The starting design is a 125-residue nanobody that sits against a largely helical face of its target, a bacterial toxin of the RelE/ParE family from a type II toxin-antitoxin system. Every structure and effect described here is a computed prediction, not a measurement.

Target sequence: MTFRVLFTKKAREMLRSISDRRIRAQIIQRVEKLAEEPEKQGKPLGSELAGYRSIRAVGQRYRIIYRVDRDEVQVLIIAVGIRRDRHRRDVYRLAQRLIQMGLLPPQNGGGQL

Starting nanobody: QVQLVESGGGSVQAGGSLRLSCAASGSTGLIFTMGWFRQAPGKEREGVAALDTDTGSTYYANSVKGRFTVSLDNAKNTVYLQMNSLKPEDTALYYCAADPGNNLTGGLFRGAYYWGQGTQVTVSA

Residues are numbered sequentially along each chain, not by an antibody scheme. All three binding loops (CDRs) meet the target. In CDR1, Leu30 rests on target Phe7, Val31 and Glu32, and Phe32 lies against target Phe7, Arg12, Leu15 and Arg16. In CDR3, Pro100 and Tyr113 cover target Ile28.

Polar contacts accompany this packing. Target Arg16 forms a salt bridge with Asp52 of CDR2 and hydrogen bonds with binder Thr33, Phe32, Gly101 and Asn102, several through backbone atoms. Binder Asn102 and Asn103 hydrogen-bond to target Arg24, while binder Tyr114 and the backbone of Gln1 do the same with target Glu32.

## Trial 1: D52E and T105R

D52E lengthens the acidic side chain paired with target Arg16. T105R replaces a CDR3 threonine that only grazes the same arginine.

The pair is predicted to be advantageous, and both changes enter the running best. Glu52 keeps the salt bridge, and Arg105 lies against target Arg16 despite their shared positive charge. Binder Phe32 loses its backbone hydrogen bond to Arg16, and Asn102 and Asn103 lose theirs to target Arg24. Arginines can stack when a nearby carboxylate offsets their repulsion, which may be happening here, but neither change can be credited alone.

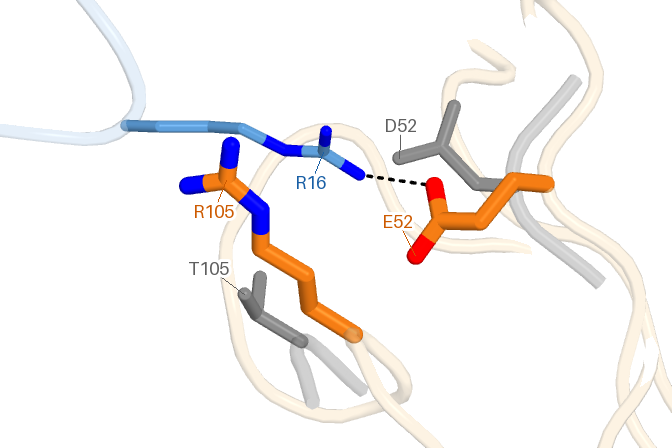
D52E and T105R beside target Arg16, with old side chains in gray, new ones in orange and the target's residues in blue. The close-ups each come from a single predicted structure, whose polar contacts are dashed; the discussion ignores those that don't recur across predictions.

## Trial 2: L30F

In the running best, binder Leu30 fits among target Phe7, Ile28, Val31 and Glu32. L30F exchanges its branched side chain for an aromatic ring.

This variant underperforms in silico by a wide margin. It cannot be placed reliably on the target, so its contacts are unknown. Both residues are hydrophobic, which suggests that the problem is the ring's size or shape.

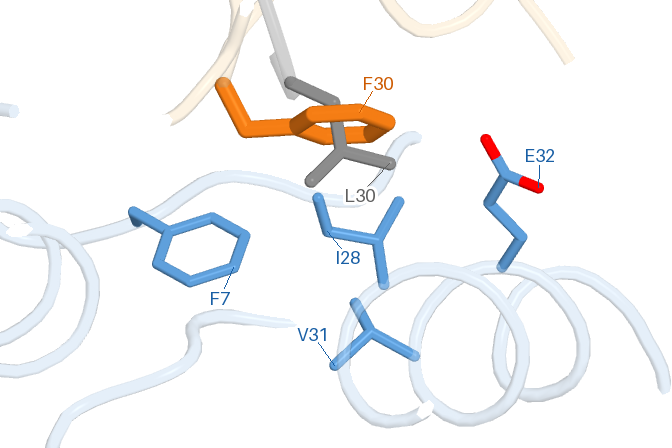
L30F with target Phe7, Ile28, Val31 and Glu32.

## Trial 3: T53V

Thr53 in CDR2 hydrogen-bonds to target Arg12 in the running best. T53V keeps the branched shape but swaps the hydroxyl for a methyl group.

The change is predicted to be damaging. Val53 touches Leu113, the target's last residue, and the bond to Arg12 is gone. A nonpolar contact with a chain end is probably a poor substitute for that hydrogen bond.

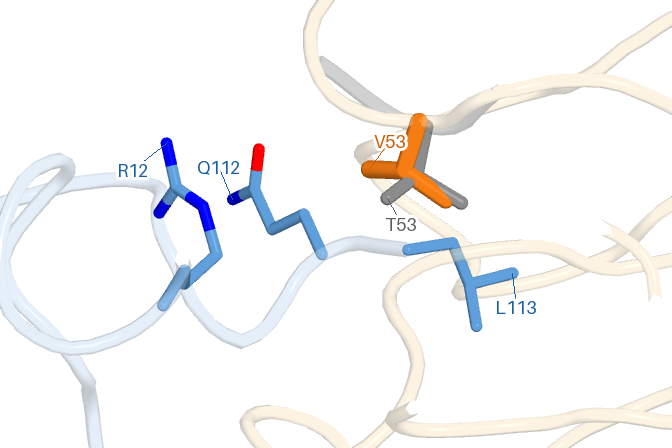
T53V with target Arg12, Gln112 and Leu113.

## Trial 4: T33E

T33E puts a negative charge in CDR1, where threonine makes a hydrogen bond to target Arg16.

In silico, the variant underperforms the running best. Glu33 does form a salt bridge with Arg16, and binder Tyr114 gains packing against target Glu32, but binder Asn102 no longer rests on Arg16. Because binder Glu52 already pairs with this arginine, a second acid may add too little to repay the cost of shedding its water.

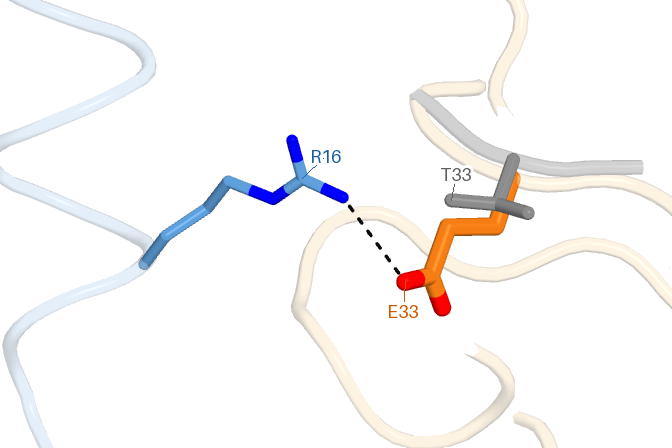
T33E beside target Arg16.

## Trial 5: T53Y

T53Y replaces the threonine bonded to target Arg12 with a residue that carries its hydroxyl at the far end of a ring.

The substitution is predicted to be damaging. Tyr53 finds no consistent partner on the target, and a backbone hydrogen bond to target Arg16 is gained at binder Phe32 and lost at Gly101. Taken with valine, this suggests that the position needs a hydroxyl held close to the backbone.

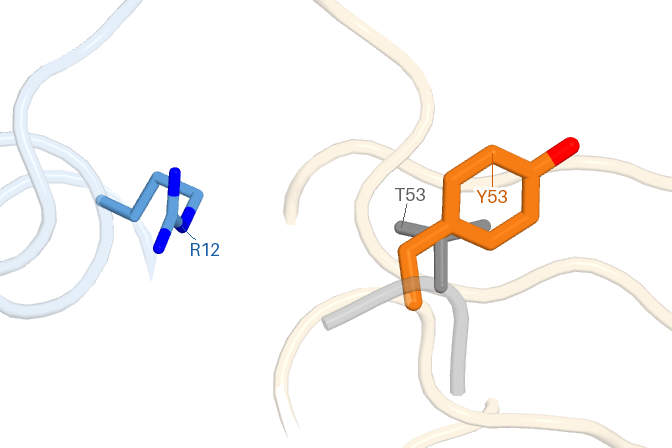
T53Y beside target Arg12.

## Trial 6: F32Y

Binder Phe32 lies against target Phe7, Arg12, Leu15 and Arg16. F32Y adds a hydroxyl to the tip of its ring.

The addition is predicted to be severely damaging, and no trustworthy arrangement of the complex emerges. One plausible reason is that the ring occupies a snug site with neither room nor a bonding partner for a polar group.

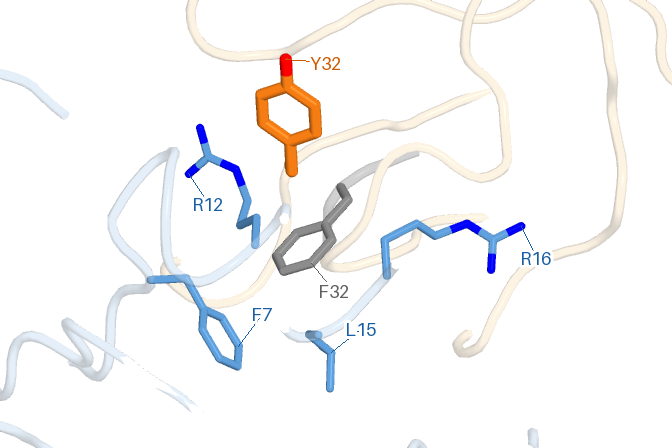
F32Y among target Phe7, Arg12, Leu15 and Arg16.

## Trial 7: R105N

Binder Arg105 lies along target Arg16, bringing two positive charges together. R105N substitutes a short, neutral amide.

The variant underperforms heavily in silico. Asn105 makes no lasting contact, and target Arg16 also loses its salt bridge to Glu52 and its bond to the Gly101 backbone. Binder Leu30 leaves target Ile28, although Asp54 gains contact with target Arg12. The packing supplied by position 105 appears to matter more than relief from charge repulsion.

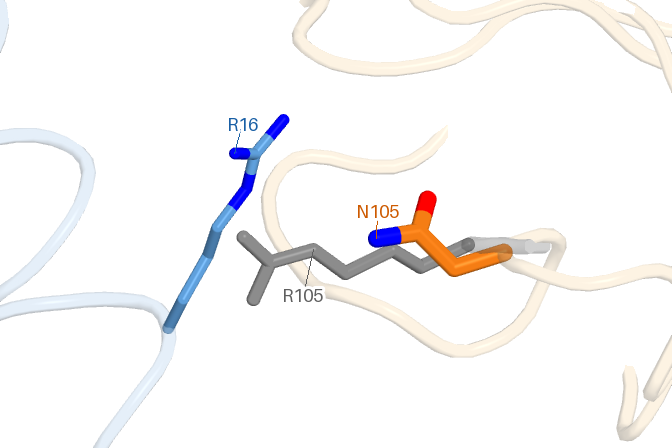
R105N beside target Arg16.

## Trial 8: P100V and R105Y

Two CDR3 changes come together. P100V replaces the proline resting on target Ile28, and R105Y puts an aromatic ring in place of the arginine against target Arg16.

Together they are predicted to be strongly damaging, leaving the nanobody's position uncertain. Losing proline's constraint on the backbone could loosen the loop, or tyrosine could be too bulky. The trial does not separate these possibilities.

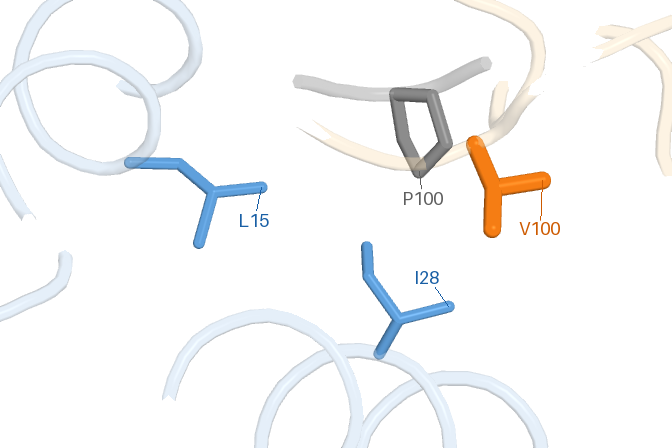
P100V with target Leu15 and Ile28.

## Trial 9: R105H

R105H replaces the arginine lying against target Arg16 with a compact ring that is mostly uncharged at neutral pH.

This variant outperforms the running best in silico, so His105 is carried forward with Glu52. Histidine keeps the packing against Arg16 without the close like charge. Binder Asn102 and Asn103 regain their hydrogen bonds to target Arg24, while Arg16 loses its bonds to Thr33 and Gly101 and its packing with Asn102. Since neutral asparagine fares badly, the likely benefit is removing the repulsion while preserving contact.

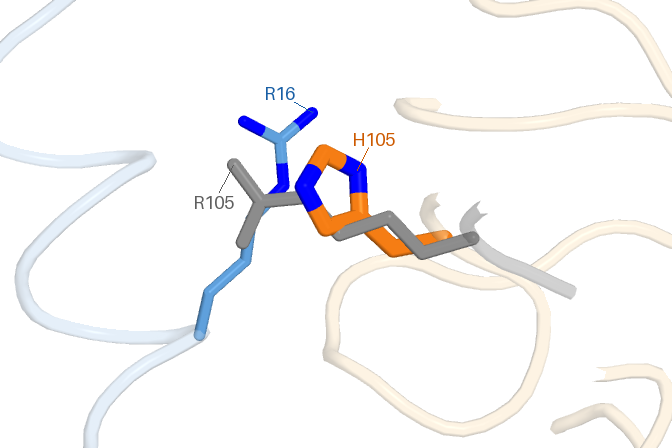
R105H beside target Arg16.

## Trial 10: G101E

Gly101 in CDR3 now only brushes target Arg16 and Arg24. G101E introduces an acidic side chain near these arginines.

Despite the complementary charge, the change is predicted to be highly damaging. With no dependable model of the complex, contacts cannot explain the result. Glycine may allow a backbone turn or a close approach that glutamate prevents.

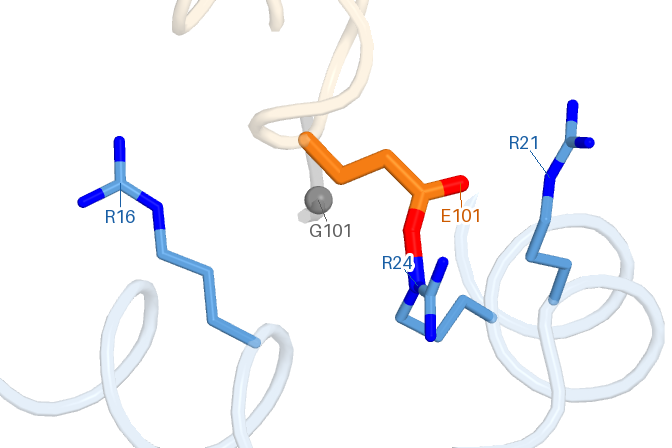
G101E with target Arg16, Arg21 and Arg24.

## Trial 11: S27F and Y113D

S27F enlarges a CDR1 serine in marginal contact with target Glu32. Y113D puts a short acid in place of the tyrosine covering target Ala25 and Ile28.

The combination greatly underperforms in silico and has no clear binding geometry. Aspartate would be a poor cover for that nonpolar patch, although the new phenylalanine may also contribute.

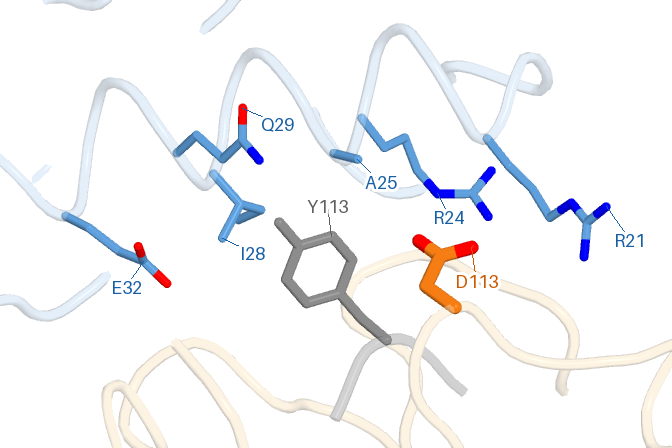
Y113D with target Arg21, Arg24, Ala25, Ile28, Gln29 and Glu32.

## Trial 12: G29Q and I31L

In CDR1, G29Q adds a side chain where glycine skims target Val5, Leu6, Phe7 and Arg12. I31L moves the branch point of a residue that lightly touches target Arg12.

These changes are predicted to be very damaging, and the complex is poorly defined. Either could reshape the loop that presents binder Leu30 and Phe32, so sparse direct contact need not mean that a position is free to vary.

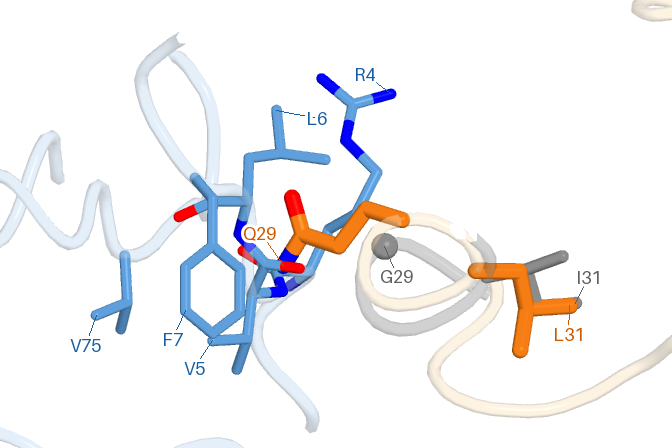
G29Q and I31L laid onto the earlier design's pose, with target Arg4, Val5, Leu6, Phe7 and Val75.

## Trial 13: S27T and P100E

S27T adds a methyl group to the serine at the edge of target Glu32. P100E replaces the proline on target Ile28 with a flexible, charged residue.

In silico the pair underperforms badly, with no reliable placement on the target. A carboxylate facing isoleucine is the more obvious chemical mismatch, but its effect is not isolated.

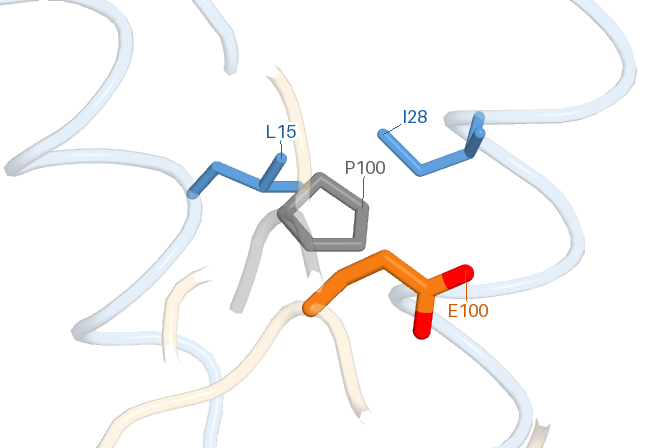
P100E with target Leu15 and Ile28.

## Trial 14: T53A and P100T

T53A removes the hydroxyl bonded to target Arg12, while P100T puts a small polar residue where proline meets target Ile28.

This pairing is predicted to be severely damaging, and its contacts cannot be assigned. Every variant lacking Pro100 has fared very poorly, which points to a role for proline, although each carries a second change.

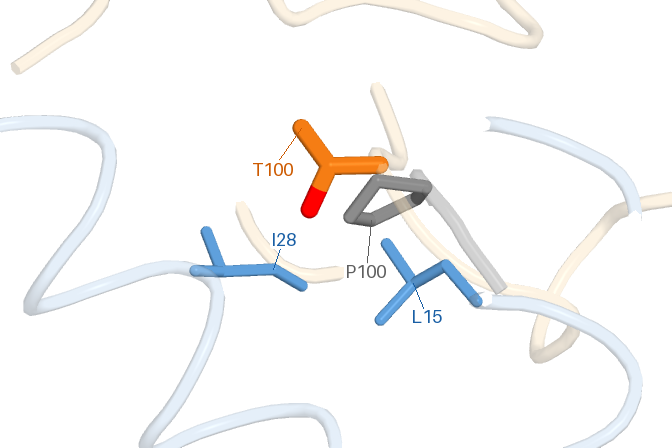
P100T with target Leu15 and Ile28.

## Trial 15: G101Q

G101Q places a neutral amide side chain on the glycine that lies just within reach of target Arg16 and Arg24.

The variant underperforms the running best by a large margin in silico and yields no credible docked structure. Glutamine and glutamate share this outcome, so side-chain bulk or lost backbone freedom is a likelier cause than charge.

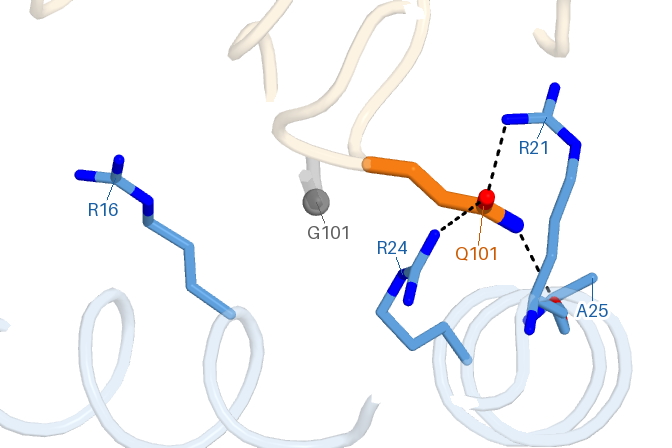
G101Q with target Arg16, Arg21, Arg24 and Ala25.

## Trial 16: D54W

Asp54 in CDR2 makes only glancing contact with target Arg12 and Arg16. D54W replaces it with a large aromatic side chain.

Tryptophan is predicted to be strongly damaging here, and the binding arrangement is unresolved. The change may crowd the interface, remove a useful negative charge near the arginines, or both.

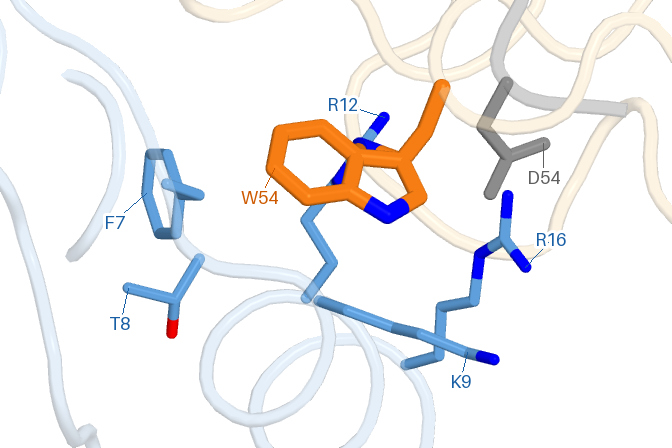
D54W with target Phe7, Thr8, Lys9, Arg12 and Arg16.

## Trial 17: F32Y

F32Y recurs, now in the design containing His105. The original ring still contacts target Phe7, Arg12, Leu15 and Arg16.

Once more the variant underperforms sharply in silico, without a well-defined complex. The same result in two backgrounds strengthens the inference that this site favors a ring with a nonpolar tip.

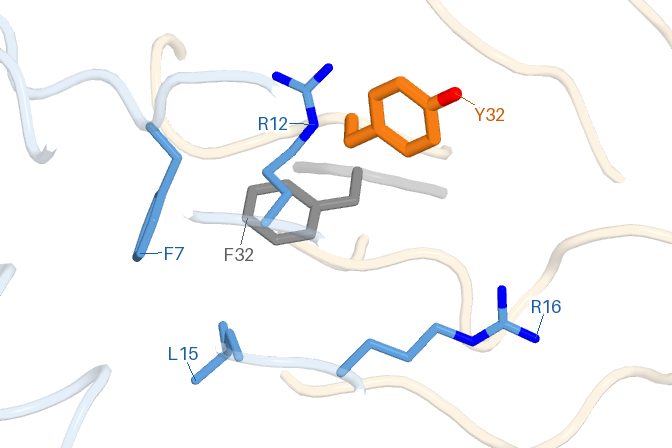
F32Y with target Phe7, Arg12, Leu15 and Arg16.

## Trial 18: Y113V

Binder Tyr113 spans target Ala25 and Ile28, about a helical turn apart. Y113V substitutes a smaller hydrophobic residue.

The change is predicted to be damaging. Val113 scarcely reaches Ile28 and no longer covers Ala25, and binder Leu30 loses contact with target Val31. This patch seems to require reach as well as nonpolar character.

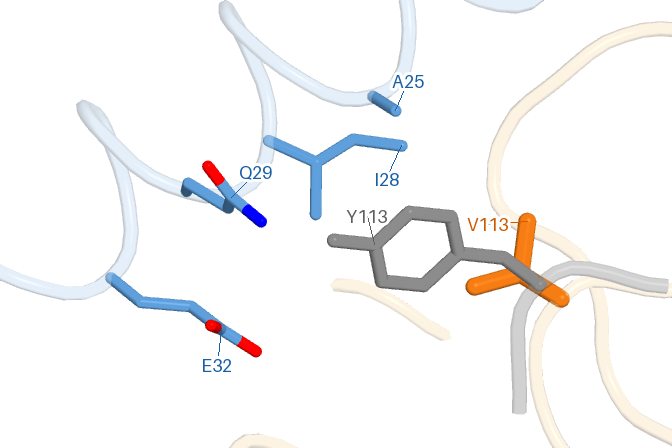
Y113V with target Ala25, Ile28, Gln29 and Glu32.

## Trial 19: S27R

S27R places a long, positive side chain where serine makes faint contact with target Glu32.

The result is a variant that greatly underperforms in silico. Arg27 rests against target Ala35 and forms no salt bridge with Glu32, while binder Leu30 loses its packing against target Ile28 and Val31. The new peripheral contact probably comes at the expense of more valuable hydrophobic ones.

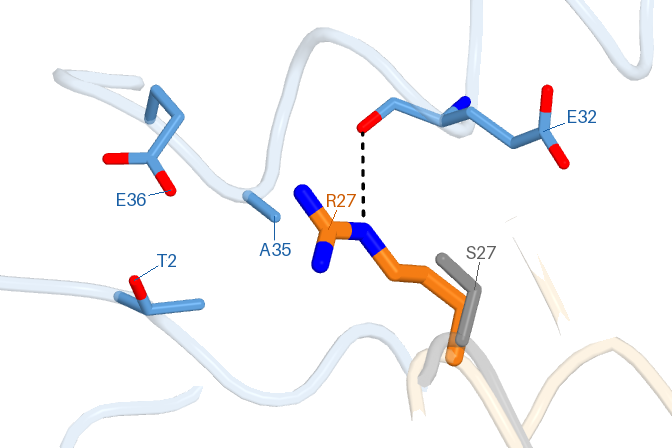
S27R with target Thr2, Glu32, Ala35 and Glu36.

## What the target wants from a binder

The best design overall comes from trial 9. It differs from the start by D52E and T105H and outperforms it in silico, with an interface predicted at moderate confidence.

Final nanobody: QVQLVESGGGSVQAGGSLRLSCAASGSTGLIFTMGWFRQAPGKEREGVAALETDTGSTYYANSVKGRFTVSLDNAKNTVYLQMNSLKPEDTALYYCAADPGNNLHGGLFRGAYYWGQGTQVTVSA

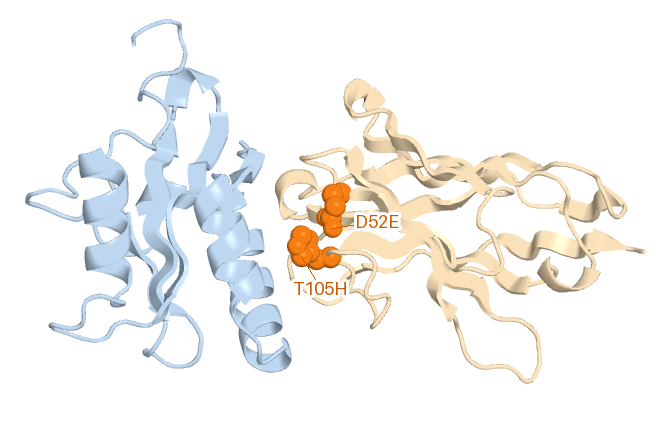
The final complex, with the target in pale blue, the binder in pale orange and the side chains changed by D52E and T105H as orange spheres.

The predictions favor closely fitted nonpolar side chains over target Phe7, Leu15, Ala25, Ile28 and Val31. On the binder, that means leucine at 30, phenylalanine at 32, a broad ring such as tyrosine at 113, and probably proline at 100.

Around this patch, they favor polar partners for the target's charged residues. Target Arg16 takes an acid at binder position 52 and a side chain that lies against it at 105, where histidine is the best of those tried. Target Arg12 pairs with the short hydroxyl-bearing side chain of Thr53. Binder Asn102 and Asn103 bond to target Arg24, and Gln1 and Tyr114 to target Glu32, although no trial varies these binder residues.

The predictions disfavor enlarging binder Leu30 or Phe32, shrinking Tyr113, adding an acid at 33, and placing long or bulky side chains at 27, 54 or 101. An opposite charge nearby is not enough to justify a substitution: the favored design refines the contacts around target Arg16 while leaving the hydrophobic packing intact.